Designing a minibinder for a CGNR zinc finger protein

The target is a zinc finger CGNR domain-containing protein from Actinomycetes. Its binding site is a helical surface with adjoining loops, where small hydrophobic side chains lie among charged ones.

Target sequence: MRYGGRVNTGFRPAHRLTDLANLLHEDPEANNERITAVLAVHGEHDTVNEEEAEDLRAAVNRLSTLLAETDENHAAEQLNAILAAHAAPPRLERHDGHPWHLHVEPRGASWSEWLLAASAHALARLLGERGRIAWGKCPGNRCPEGPYFVDDGPGLPRRFCSQACAARERQAALRRRRREAGE

Starting 90-residue minibinder: MEDFESPADAKAFIAQLRELLPGVDPAVFDEQERLLEQLTSPQAFDMVNTMAEVARRRLGSDVTPEESRQIAANFLAFLRRVAAADAARQ

Modelled complex:
């Protein structure tokens, strides 16, 4: 299809989640205007008031625990629980100039309920399509580009939020092996 | 990327953003620059820096030219709202 089928895998809601998670990693009390700015990058142009931001921070923190999960069965269980609690029967919609896409949130959902439903759905799709957890929290101690990431690209599985973090870990691993060898 | 701390930073800030978002019509960046030059509040600066941080984090991802255009368009729409709200406070 012309828009959604090109080089984009359609996992924008997962990327939106990691952007919010990374914002809160750096600024746990990020105010409504900073949250609004992240959402606006992803095409959500309505403003978020501070009460809504508080609810969104809680939702993002809950989803961040899921992003850090490494056990596939536990991840699937958490995704199923979120979908059961917050998702509605999917609706296929198209808006002005945008491609066909699924809505999984209840009609009239709050910002936080929408985020929980949409994010869980995108992560569930990604898990199903890749057959593995295809997101994560970078193991590095300093992650200016992360620590949370989505691995929806065509290449080998990613383990780090960026090439820079991967390079730092390679150097640290070399130093550890040298120390263990007594050299 | 350097933080946006005053309207005087607008040119340098947009130059950095152009490097992150290839394939975007220069007129979009020109308008973004013009809007940044109008901002006066620390609150607006924080919002701009948040948007820039999101863009920077995607530098290591597979951002297509179409995604770049969409991100730039979303930034422009948001900046128009920020600048209008900032001006109304004055």

The binder's helices 3 and 4 cover target A37, V38, A40 and V41, reaching target E33, R34 and H45 nearby. All structures here are computed, and each verdict on binding comes from rating a modelled interface rather than from a measurement. Every candidate is compared with the parent sequence, the best design so far, and mutations always refer to the binder.

1. What does V54->K + N74->Y do? V54 in helix 3 rests against target D19, V38 and V41, while N74 in helix 4 hydrogen-bonds to the backbone of target V41 and touches target H45. Prediction: The candidate scores below the parent sequence and has no reliable pose. Lysine may fit poorly among valines, and tyrosine may be too large to keep the backbone bond.

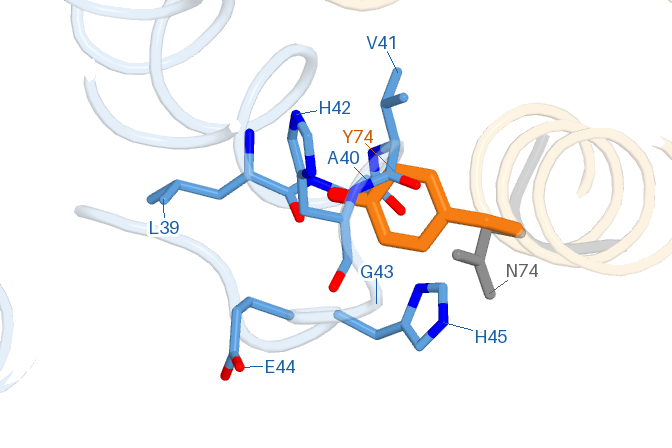
N74->Y overlaid on the parent pose near target V41 and H45, with the old side chain gray, the new one orange and target residues blue. Here and below, any dashes link polar atoms that lie close in one sampled model; the discussion ignores those that don't recur across predictions.

2. How about R57->F + E66->D? R57 in helix 3 contacts target N22 and E145; E66 in helix 4 has no consistent partner. Prediction: Predicted affinity falls, and the binder's placement is uncertain. An aromatic ring probably suits this polar, acidic spot less well than a positive side chain.

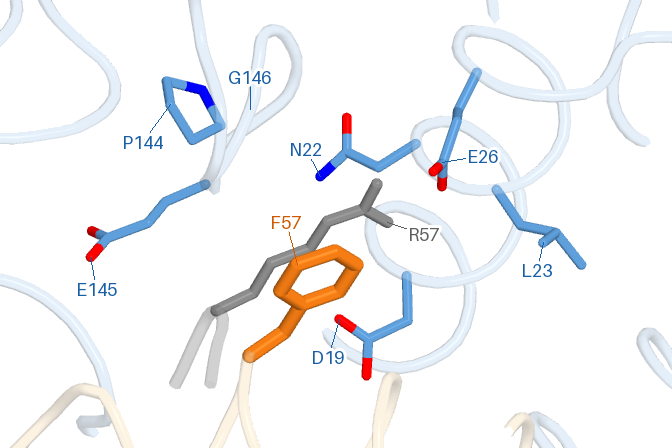
R57->F beside target N22, E26 and E145.

3. What follows from V54->N + E66->D? V54 lies against target D19, V38 and V41, whereas E66 makes no lasting contact. Prediction: Predicted binding is weaker, with no dependable pose. Asparagine is close to valine in size, so polarity is a plausible cause, although E66->D is shared with candidate 2 and could contribute.

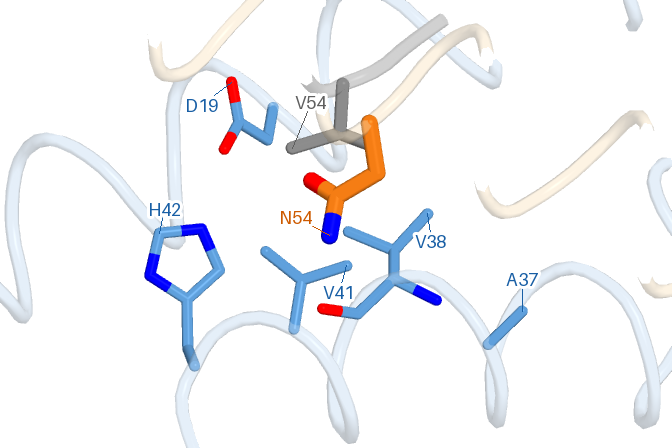
V54->N overlaid on the parent pose, near target D19, V38 and V41.

4. Where does E53->D + A77->E rank? E53 in helix 3 only grazes target P144, and A77 in helix 4 scarcely reaches target H45. Prediction: This is a large predicted gain, and both mutations enter the parent sequence. E77 now lies against target H45, while binder R58 hydrogen-bonds to target H15 and binder R89 forms a salt bridge with target E33. Binder N74 loses its contact with target H45, and D53 sits near the like charge of target E26. Glutamate's longer reach may help, but neither mutation is tested alone.

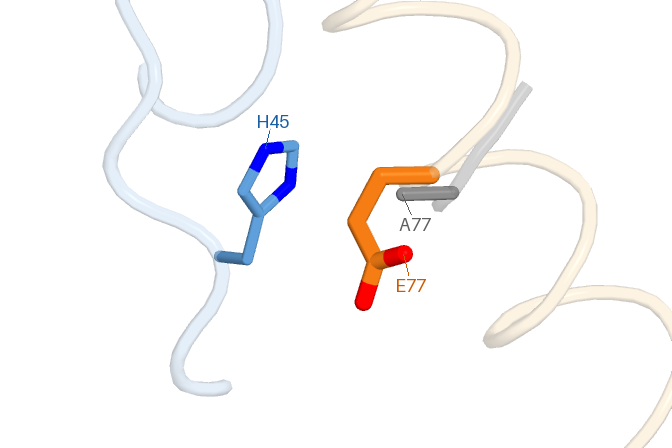
A77->E next to target H45.

5. What should we expect of D3->R + Q70->E? D3, in a loop, has no regular target contact; Q70 in helix 4 brushes target Y3, G5 and R6. Prediction: Predicted affinity rises, and both mutations are carried forward. E70 contacts target R6 and forms a salt bridge with target R12, though binder R58 loses its hydrogen bond to target H15. Charge pairing is the likeliest reason, since R3 finds no steady partner.

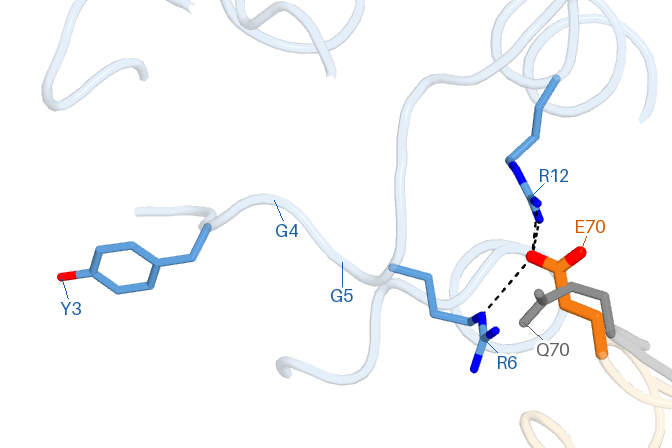
Q70->E among target Y3, R6 and R12.

6. How does M47->Q + N74->Y fare? M47 in helix 3 leans on target E33, and N74 hydrogen-bonds to the backbone of target V41. Prediction: It scores far below the parent sequence. No convincing complex emerges, but tyrosine may crowd the target backbone, and glutamine offers less nonpolar surface than methionine.

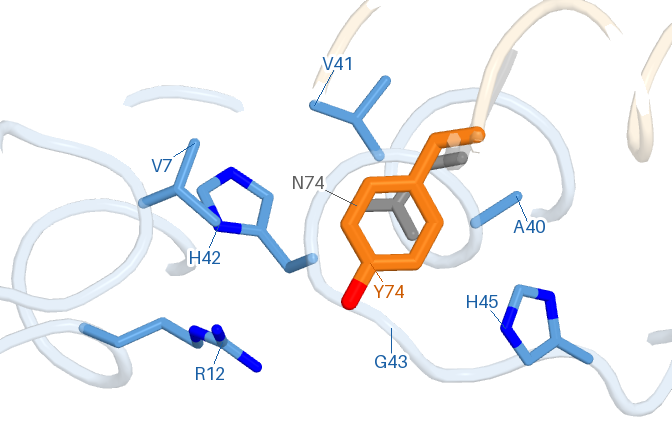
N74->Y near target R12, V41 and H45.

7. And M47->W + E77->M? M47 touches target E33, and E77 rests on target H45. Prediction: The pair is predicted to be strongly deleterious. The pose is unresolved, so the cause is a guess: a rigid indole may not fit where flexible methionine does, and position 77 loses a polar partner for histidine.

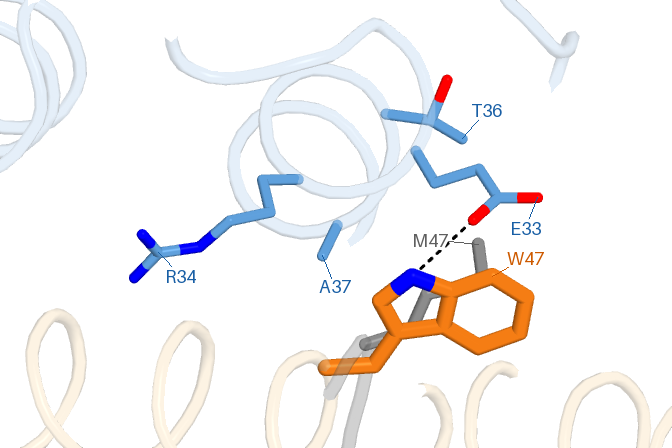
M47->W beside target E33, R34, T36 and A37.

8. What happens with V54->H + N74->Y? Both original residues touch target V41, with V54 also meeting target D19 and V38. Prediction: Predicted affinity falls steeply, and the binder cannot be placed with confidence. Two larger rings around the same target valine may keep the helices from seating.

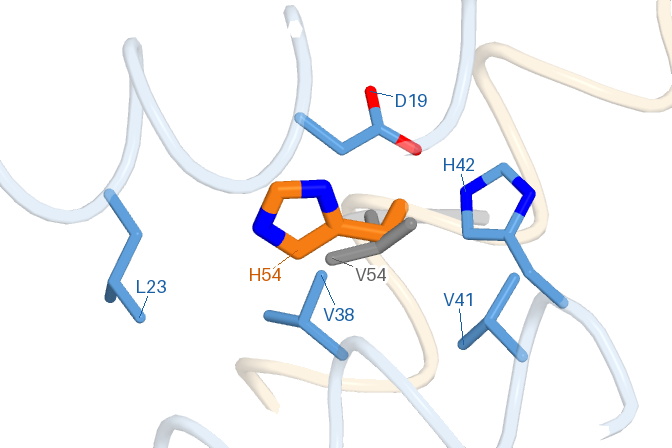
V54->H near target D19, V38, V41 and H42.

9. What is the effect of R57->S + E77->L? R57 contacts target E145, and E77 contacts target H45. Prediction: Predicted binding is much weaker. S57 merely skims target D19, while L77 still lies against target H45. Losing arginine's reach toward an acidic residue may matter, as may losing the charge at 77; a new hydrogen bond from binder N74 to target H45 does not make up the difference.

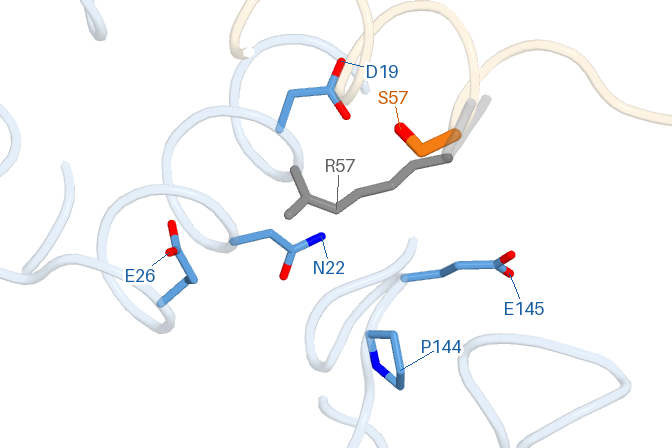
R57->S with target D19, N22 and E145.

10. How does N74->E + F78->L compare? N74 bonds to the backbone of target V41, and F78 in helix 4 covers target A37 and A40. Prediction: A large predicted loss results. E74 trades the backbone bond for a salt bridge with target R12, and L78 reaches only target A37. Binder M51 also loses target A40. The added charge pair apparently cannot replace a close fit at the centre.

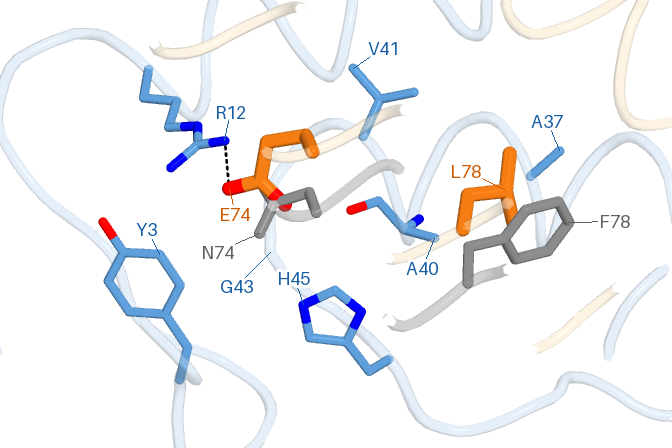
N74->E + F78->L near target R12, A37, A40 and V41.

11. What comes of T50->A + N74->Y? T50 in helix 3 hydrogen-bonds to target R34 and touches target A37; N74 bonds to target V41. Prediction: This candidate scores well below the parent sequence, without a trustworthy pose. Alanine has no hydroxyl, so the two mutations may remove a hydrogen bond from each helix.

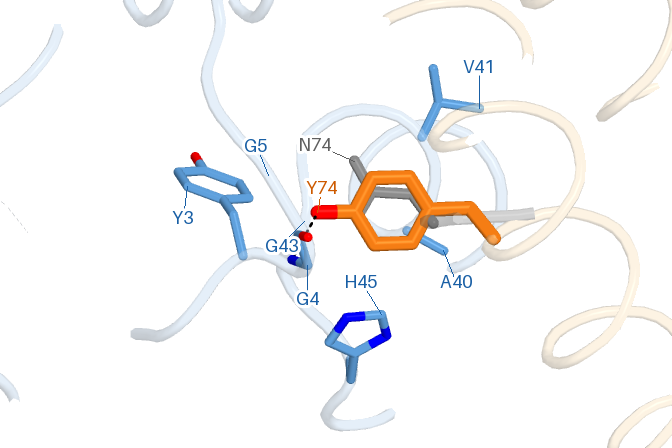
N74->Y with target Y3, V41 and H45.

12. What about T50->D + N74->T, at those same positions? The original side chains hydrogen-bond to target R34 and V41, respectively. Prediction: Predicted affinity drops sharply, and no clear binding arrangement appears. Aspartate could in principle pair with arginine, but it lacks threonine's methyl group for packing, while threonine at 74 may be too short to reach the backbone.

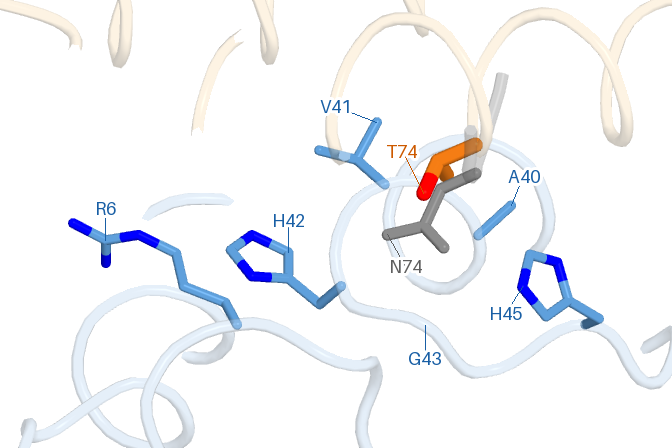
N74->T beside target A40, V41 and H45.

13. Which way does N74->E + F78->S go? N74 engages the backbone of target V41, and F78 spans target A37 and A40. Prediction: Predicted binding is far weaker. E74 again pairs with target R12 and gives up the backbone bond, and S78 hardly reaches target A40 and V41. Binder R58 also comes near the like charge of target R12. Lost hydrophobic cover probably compounds the missing hydrogen bond.

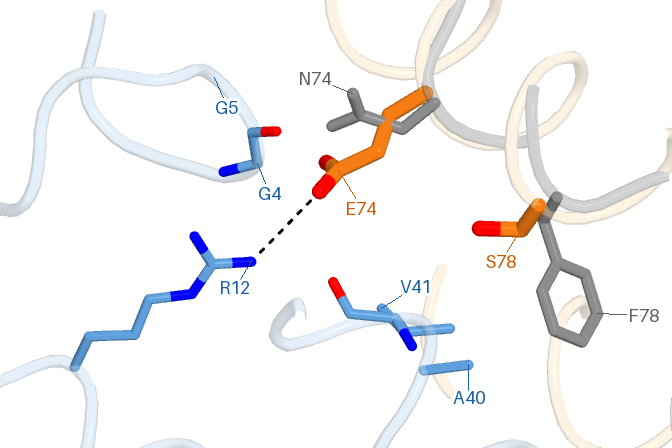
N74->E + F78->S near target R12, A40 and V41, with the parent binder overlaid on the new pose.

14. What does E70->D + F78->T bring? E70 touches target R6 and pairs with target R12; F78 sits over target A37 and A40. Prediction: The combination is predicted to be deleterious. D70 keeps the salt bridge but loses target R6. T78 touches target A40 and hydrogen-bonds to target H45, but leaves target A37. Reduced packing by two smaller side chains is a reasonable explanation.

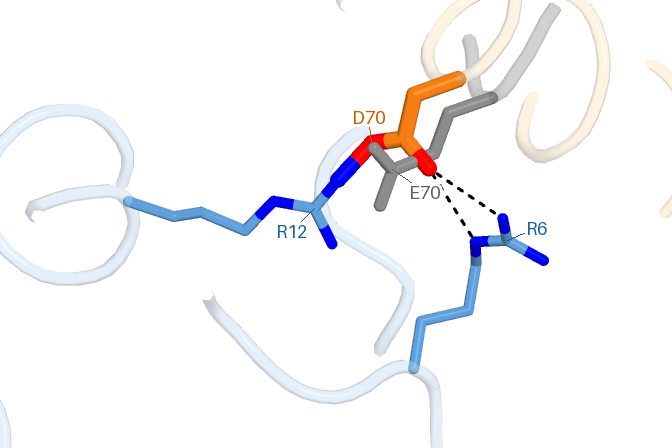
E70->D beside target R6 and R12.

15. Where does N74->D + R81->L land? Both helix 4 residues hydrogen-bond to the target backbone, N74 at V41 and R81 at H45. Prediction: The predicted loss is large. The binder shifts, with D74 just brushing target H45 and L81 lying against target T36, H45, D46 and T47. Neither new side chain normally donates a hydrogen bond, which suggests that the lost bonds help set the pose.

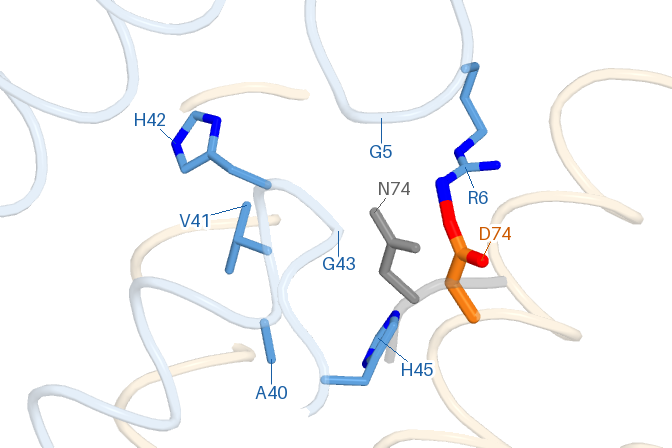
N74->D near target V41, G43 and H45.

16. How would you rank N74->E + R81->P? Again the original residues bond to the backbone of target V41 and H45. Prediction: It scores far below the parent sequence and has no settled pose. Both bonds are probably lost, and proline may also distort helix 4.

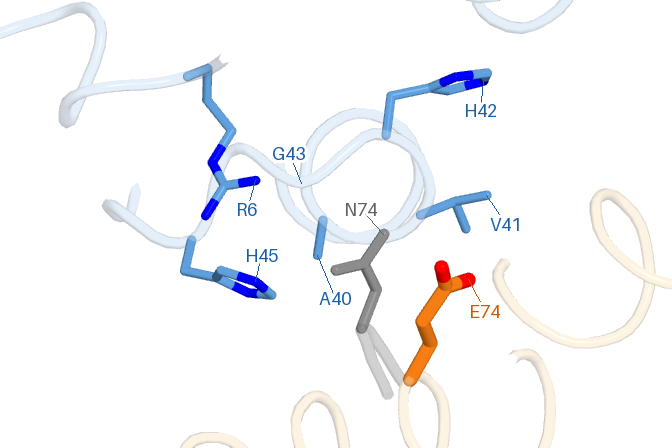
N74->E with target R6, V41 and H45.

17. What results from M51->F + A85->R? M51 in helix 3 rests on target A40 and V41; A85 in helix 4 has no stable contact. Prediction: Predicted affinity rises sharply, and both mutations are kept. F51 covers the same two residues, and R85 forms a salt bridge with target E33. Binder D46 gains a salt bridge with target R34, binder R58 meets target H42, and binder D53 is no longer close to target E26. Fuller hydrophobic cover and better charge pairing may both contribute, in unknown shares.

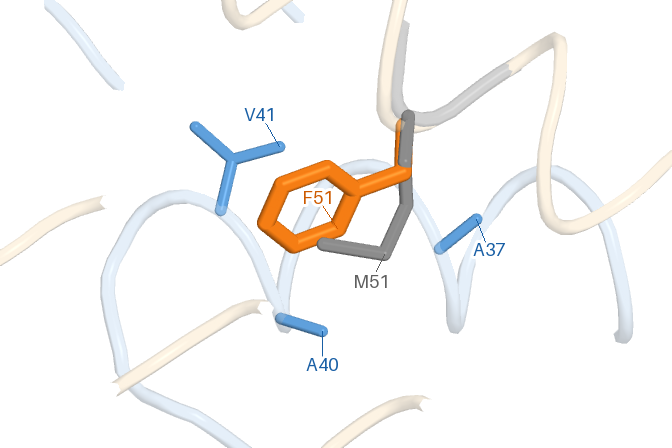
M51->F beside target A37, A40 and V41.

Candidate 17 is the best overall, with far stronger predicted binding than the start and a confidently modelled interface. It carries D3->R + M51->F + E53->D + Q70->E + A77->E + A85->R.

Final sequence: MERFESPADAKAFIAQLRELLPGVDPAVFDEQERLLEQLTSPQAFDMVNTFADVARRRLGSDVTPEESREIAANFLEFLRRVAARDAARQ

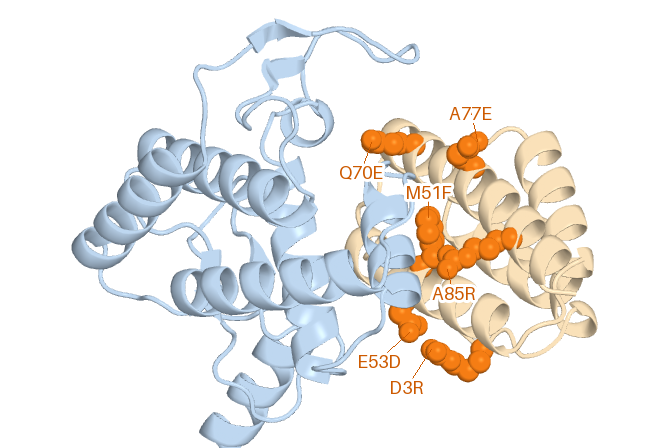
The final complex, with the target pale blue, the binder pale orange and side chains that differ from the start as orange spheres.

So what does this target want from a binder? At the centre, the predictions favor hydrophobic cover for target A37, V38, A40 and V41, supplied by phenylalanines at binder positions 51 and 78 and a compact valine at 54. Around it they favor well-placed hydrogen bonds, from binder T50 to target R34 and from binder N74 and R81 to the target backbone. Binder M47 adds flexible packing against target E33 and T36, and binder E77 reaches target H45.

At the rim, they favor complementary charge: binder D46 and E70 opposite target R34 and R12, binder R85 and R89 opposite target E33, and binder R57 beside target E145.

Because mutations come in pairs, advice on any single position is an inference. Still, every candidate that replaces binder N74 scores lower, even when it gains a salt bridge. The predictions also disfavor polar or bulky residues at 54, smaller ones at 78, nonpolar ones at 77, and the removal of arginine at 57 or 81.